# Side-chain swaps in a minibinder against a Motiliproteus type III effector

The target was a type III effector from Motiliproteus, possibly a single domain of it, and the binder was an 87-residue minibinder. Nothing here was measured; every structure and outcome was predicted.

Target sequence: MQVEQLLERARALEPIQFSELMDVIEQYYEFTPTAFRNGELSNSEDQNQGSCKLLAFALQHQLSVEQTLNLFGDYYHQEVLGDPQGSAHGNIRAFMRSGWEGVSFAAEPLRLRA

Starting design: GSLISREEARRKAREYIAYAREDRAYMGLVRYTLAKMGRNGELRPLARRILEEVEAGTLSPEHRERLEQVLAEEFLEMARAKARRAQ

The starting design met the target with three helices. From helix 1, K12 and Y16 hydrogen-bonded to the backbone of target G82 and L81, respectively, and Y16 also lay against L81. Along helix 2, Y26 rested on target P84, L29 on L81, Y32 on H77 and R39 on P15, with Y32 also hydrogen-bonding to target D74. From helix 4, E74 and M78 met target Q78, while R85 formed a salt bridge with target E79. Every swap below names a binder residue.

## 1. R85->M

Methionine replaced the helix 4 arginine that paired with target E79. Following R85->M, the binder was predicted to bind less tightly than the starting design, which was retained.

M85 found no lasting partner, and binder Y16 stopped packing against target L81. A long nonpolar side chain may have been ill suited to this polar spot.

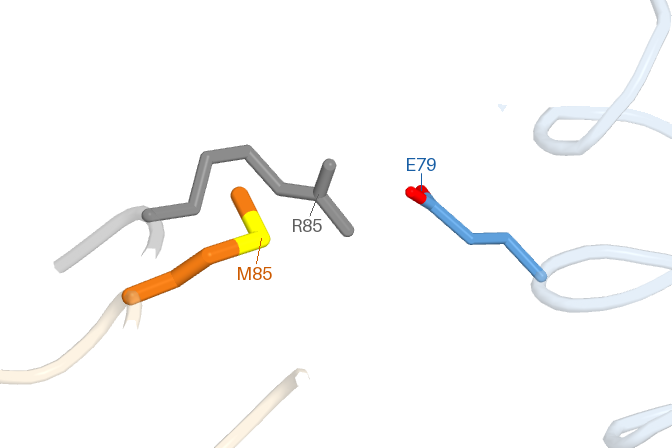
R85->M near target E79, with the old side chain gray, the new one orange and target residues blue. These views use one predicted model apiece and draw its polar contacts as dashes; the text counts only contacts that most of the models share.

## 2. L29->M

In helix 2, the leucine resting on target L81 became methionine. With L29->M, the modelled association seemed to improve, and this became the best design so far.

M29 still touched target L81. Binder A25 gained contact with target P84, while binder Y16 lost its packing on L81. The flexible, unbranched methionine may have let the helix settle more comfortably.

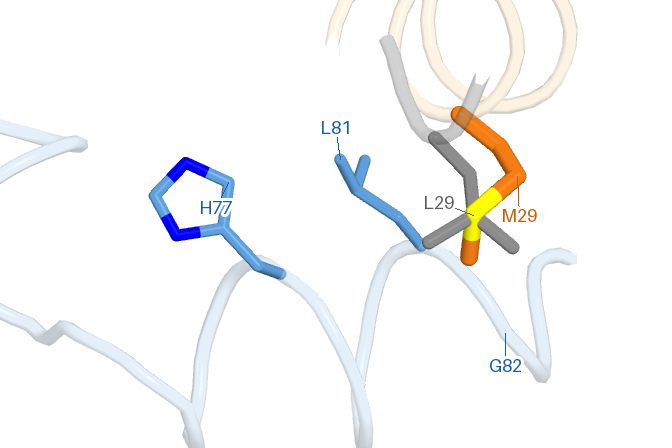
L29->M beside target H77, L81 and G82.

## 3. R85->W

Tryptophan replaced the arginine bridging to target E79. In the computed complex, this variant bound far less favorably than the best design so far and was dropped.

W85 made no stable target contact. A large aromatic ring left without a partner was plausibly costly, though the contacts did not explain the size of the loss.

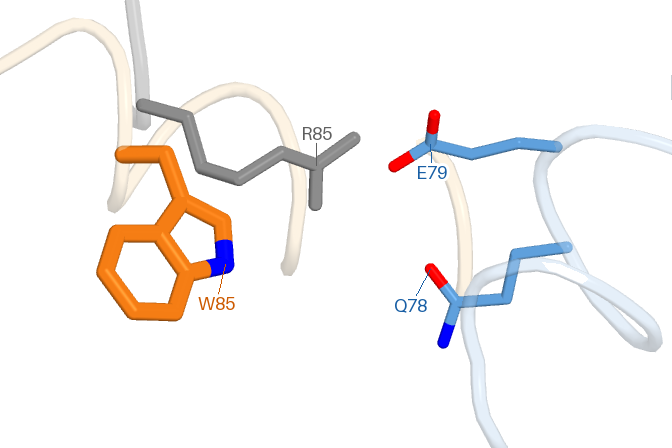
R85->W near target Q78 and E79.

## 4. R85->K

Lysine preserved the positive charge of the arginine paired with target E79. R85->K had essentially no effect on predicted binding, and arginine stayed.

K85 did not hold the salt bridge, while binder Y26 gained a hydrogen bond to target Q85. Either the bridge contributed little or the new bond offset its loss.

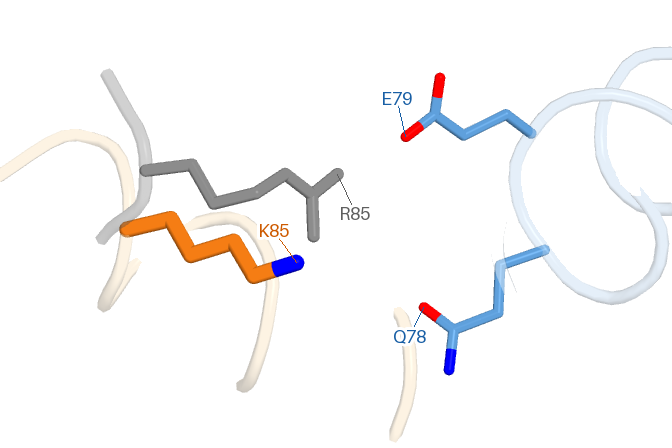
R85->K with target Q78 and E79.

## 5. Y16->F

Y16, in helix 1, by now hydrogen-bonded to the backbone of target L81 and G82 and leaned on P84. Phenylalanine removed only its hydroxyl. The prediction was a binder likely looser than the best design so far, so tyrosine remained.

F16 still touched target P84 but lost both backbone bonds. These probably mattered, since a new bond from binder Y26 to target Q85 did not compensate.

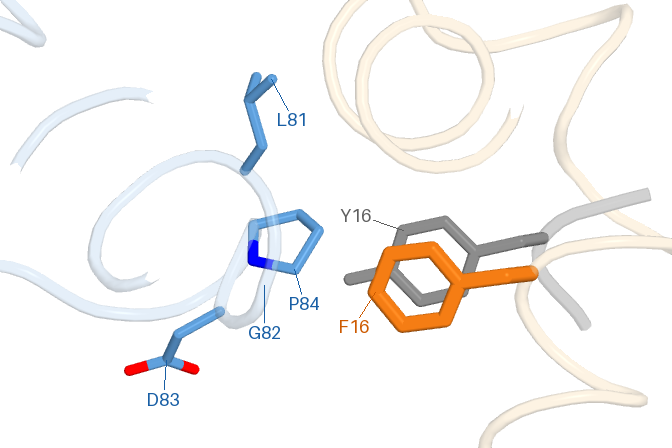
Y16->F beside target L81, G82, D83 and P84.

## 6. R85->Y

Tyrosine took the place of the arginine facing target E79. Following R85->Y, the binder was expected to bind less tightly, and the swap was set aside.

Y85 had no persistent partner, although binder R24 reached target M96. As with methionine and tryptophan, a large, mostly nonpolar group seemed to fit poorly here.

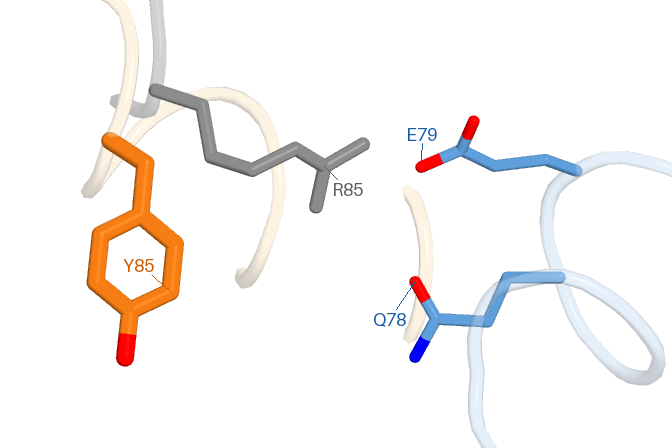
R85->Y near target Q78 and E79.

## 7. A25->W

The small helix 2 alanine touching target P84 became tryptophan. With A25->W, the modelled association seemed to deteriorate, and alanine was kept.

W25 reached target V80, P84, R93 and M96. The wider contact did not account for the result; perhaps the rigid ring system was too bulky to sit there without strain.

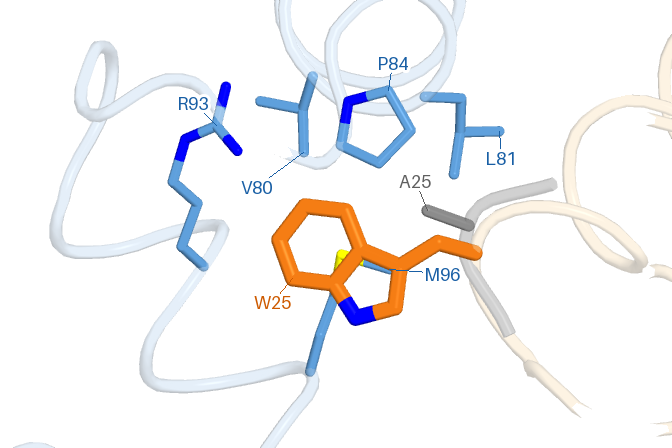
A25->W among target V80, L81, P84, R93 and M96.

## 8. Y26->L

Leucine replaced the helix 2 tyrosine lying on target P84. The variant was computed to bind far less favorably than the best design so far and was discarded.

The binder could not be placed reliably, so no new contacts could be read. Aromatic rings often stack well on proline, and leucine may have lacked the flat face needed.

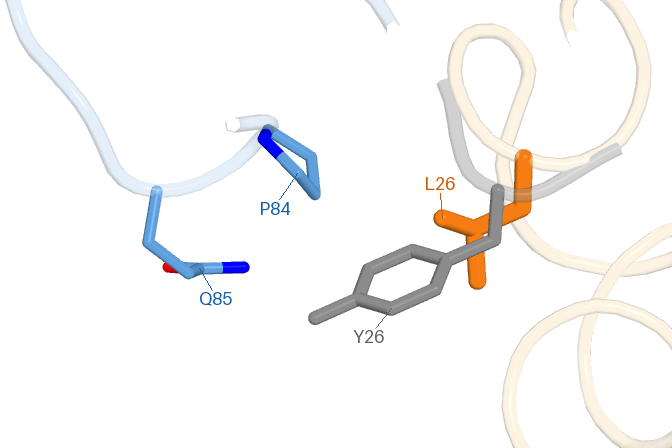
Y26->L beside target P84 and Q85.

## 9. R85->T

The arginine paired with target E79 became a small, polar threonine. R85->T left predicted binding about unchanged and was not carried forward.

T85 made no lasting contact, and binder R24 settled against target M96. Together with lysine, this suggested that the salt bridge was dispensable as long as the position stayed polar.

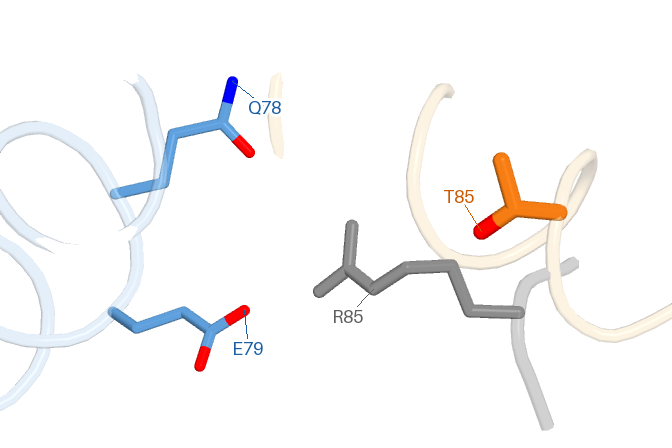
R85->T with target Q78 and E79.

## 10. M29->V

Valine replaced the methionine on target L81. The binder was predicted to be much looser than the best design so far, and methionine stayed.

No dependable arrangement of the complex emerged. Valine is shorter and branches close to the backbone, so it may have fallen short of target L81 or unsettled helix 2.

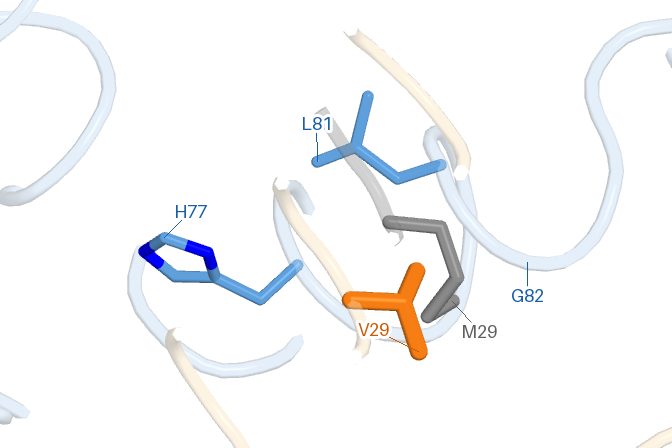
M29->V beside target H77, L81 and G82.

## 11. Y26->N

The tyrosine against target P84 became asparagine. Following Y26->N, the binder was predicted to bind far less tightly, and the swap was dropped.

The binder's placement was again uncertain. Neither a nonpolar nor a polar substitute had served, which pointed to a need for the ring itself.

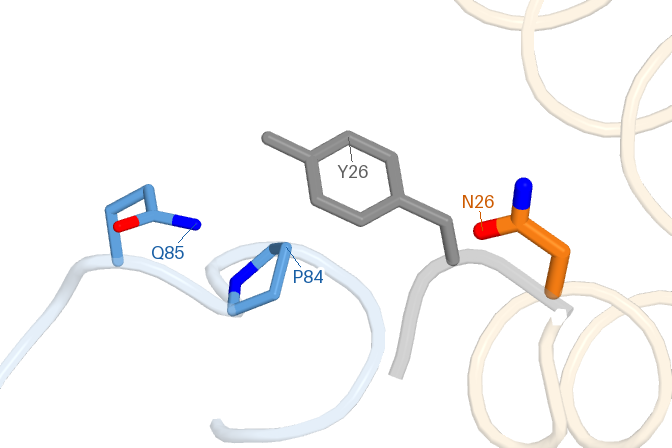
Y26->N near target P84 and Q85.

## 12. A25->N

Asparagine replaced the alanine on target P84. With A25->N, the computed association seemed to deteriorate sharply, so alanine remained.

N25 still touched target P84 and binder R24 met target M96, but binder Y16 lost its bond to the target G82 backbone. A polar amide was probably costly to bury in this largely nonpolar patch.

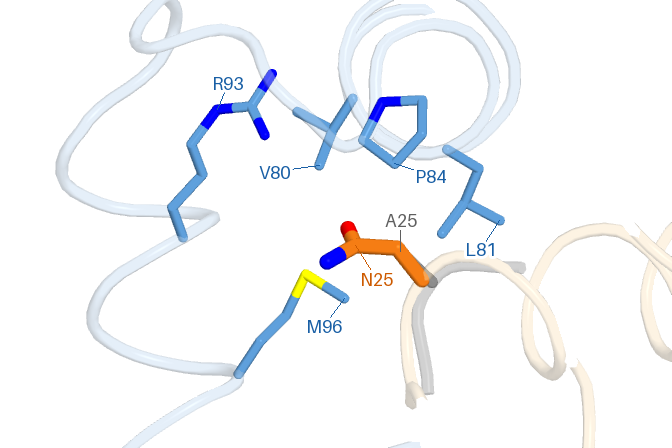
A25->N among target V80, L81, P84, R93 and M96.

## 13. A35->L

A35, in helix 2, had no stable contact with the target and was swapped for leucine. In the modelled complex, the variant bound more favorably than the best design so far, and A35->L was carried forward alongside L29->M.

L35 only grazed target L13. Elsewhere, binder R39 hydrogen-bonded to the L13 backbone, binder Y26 bonded to target Q85, and binder R24 rested on target M96. The gain may have come partly from better seating of the whole helix.

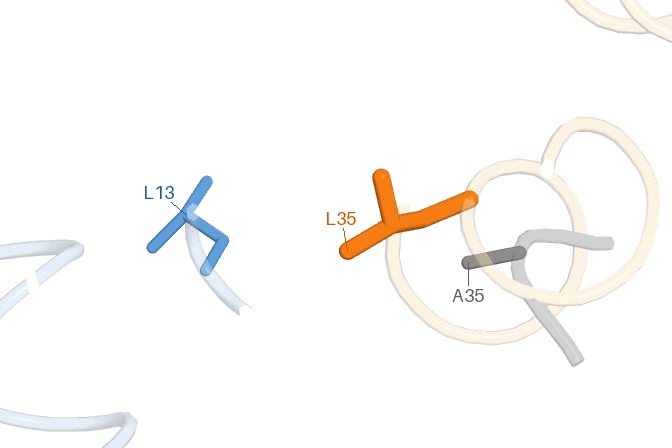
A35->L beside target L13.

## 14. Y32->N

The helix 2 tyrosine lying against target H77 became asparagine. Y32->N weakened predicted binding and was not kept.

N32 hydrogen-bonded to target H77 instead of packing against it. That polar bond, which must compete with water, was apparently worth less than the lost nonpolar surface.

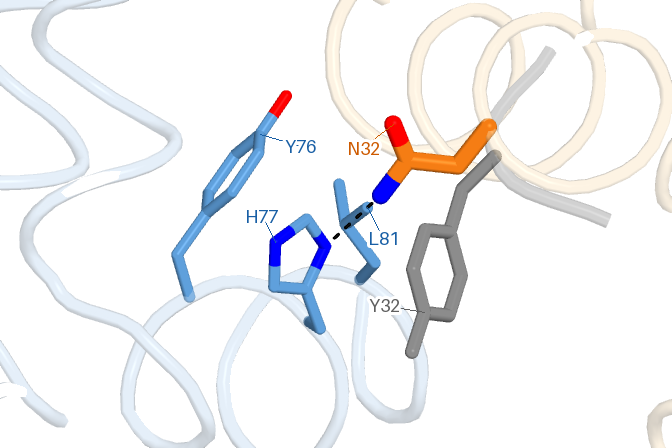
Y32->N near target Y76, H77 and L81.

## 15. Y16->A

Alanine removed both the ring touching target P84 and the hydroxyl bonded to the backbone of target L81 and G82. The prediction was a binder far looser than the best design so far, so tyrosine stayed.

No trustworthy binding position was found. The loss exceeded that seen earlier with phenylalanine, suggesting that ring and hydroxyl each contributed.

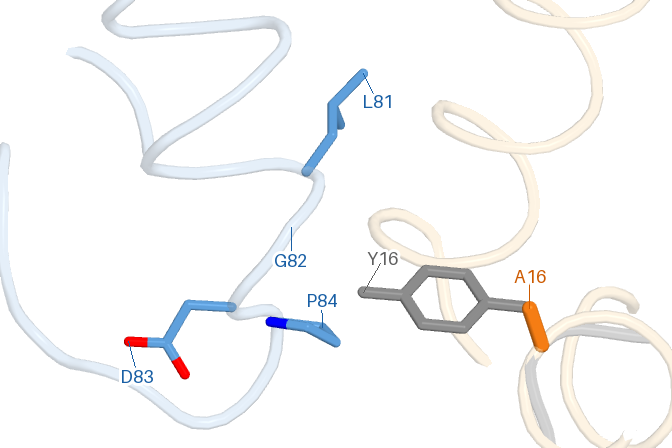
Y16->A laid onto the earlier design's pose, with target L81, G82, D83 and P84.

## 16. A25->I

Isoleucine replaced the alanine touching target P84. Following A25->I, the binder was predicted to bind more tightly, and it became the best design so far.

I25 contacted target V80, L81, P84, R93 and M96, and binder Y32 gained contact with L81. A medium-sized aliphatic side chain seemed to fill this patch without tryptophan's bulk or asparagine's polarity.

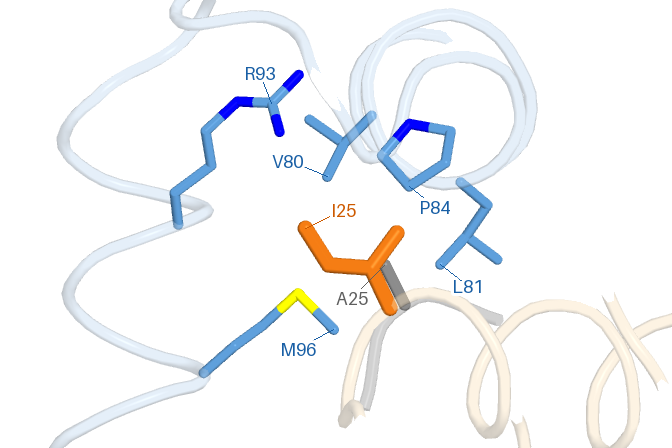
A25->I among target V80, L81, P84, R93 and M96.

## 17. M29->Y

The methionine resting on target L81 became tyrosine. With M29->Y, the modelled association seemed to deteriorate greatly, and methionine was retained.

Y29 still met target L81, but binder R39 lost its bond to the target L13 backbone. The stiff ring may have shifted helix 2 where methionine could bend to fit.

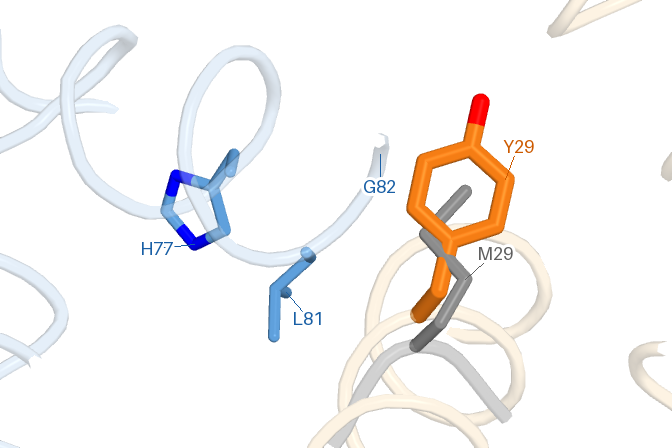
M29->Y beside target H77, L81 and G82.

## 18. Y32->L

Leucine replaced the tyrosine covering target H77 and L81. In the computed complex, the variant bound about as favorably as the best design so far, which stayed unchanged.

L32 kept both contacts. Binder M29, E74 and M78 gained contacts with target H77, while binder R85 lost a hydrogen bond to target Q78. Nonpolar coverage appeared to matter more here than an aromatic ring.

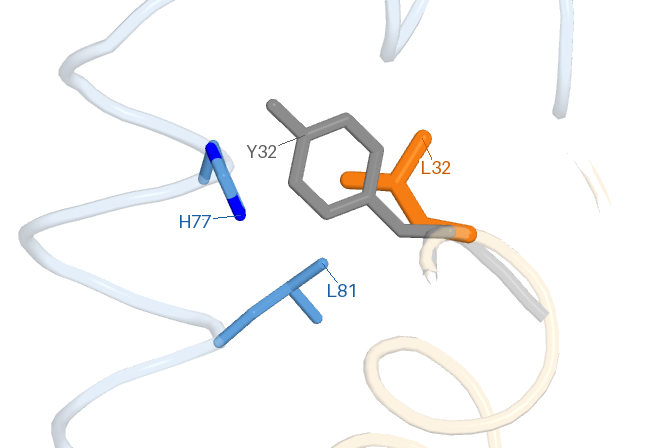
Y32->L with target H77 and L81.

## The resulting design

The best design overall carried L29->M, A35->L and A25->I. It was predicted to bind far better than the start, with a confidently modelled interface.

Final sequence: GSLISREEARRKAREYIAYAREDRIYMGMVRYTLLKMGRNGELRPLARRILEEVEAGTLSPEHRERLEQVLAEEFLEMARAKARRAQ

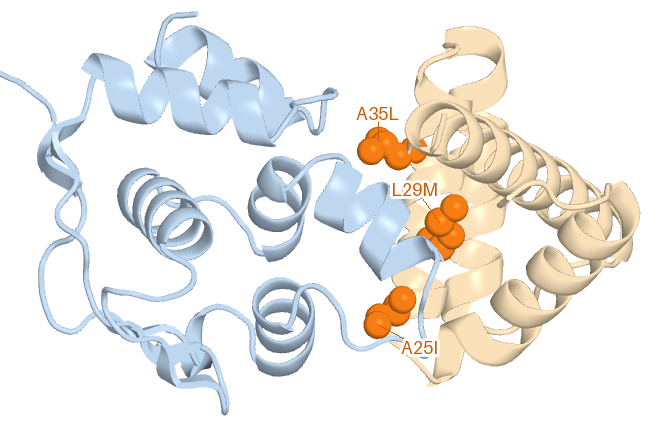
The whole final complex, with the target pale blue, the binder pale orange and side chains that differ from the start as orange spheres.

## What this target wants from a binder

The predictions favored nonpolar side chains of well-matched size along helix 2: isoleucine at binder position 25 in the patch around target V80, L81, P84 and M96, methionine at 29 on target L81, and leucine at 35 by target L13. Position 32 accepted tyrosine or leucine against target H77 and L81.

They also favored keeping binder Y16 and Y26 against target P84, with hydrogen bonds to the target L81 backbone and Q85, respectively. Binder K12, R24 and R39 bonded to the target backbone, R31 paired with target E66, and M78 lay on target Q78, but none of these was tested by a swap.

Binder position 85 tolerated arginine, lysine or threonine, but disfavored methionine and the aromatics tried. The predictions also argued against tryptophan or asparagine at 25, valine or tyrosine at 29, asparagine at 32, and trimming either tyrosine beside target P84.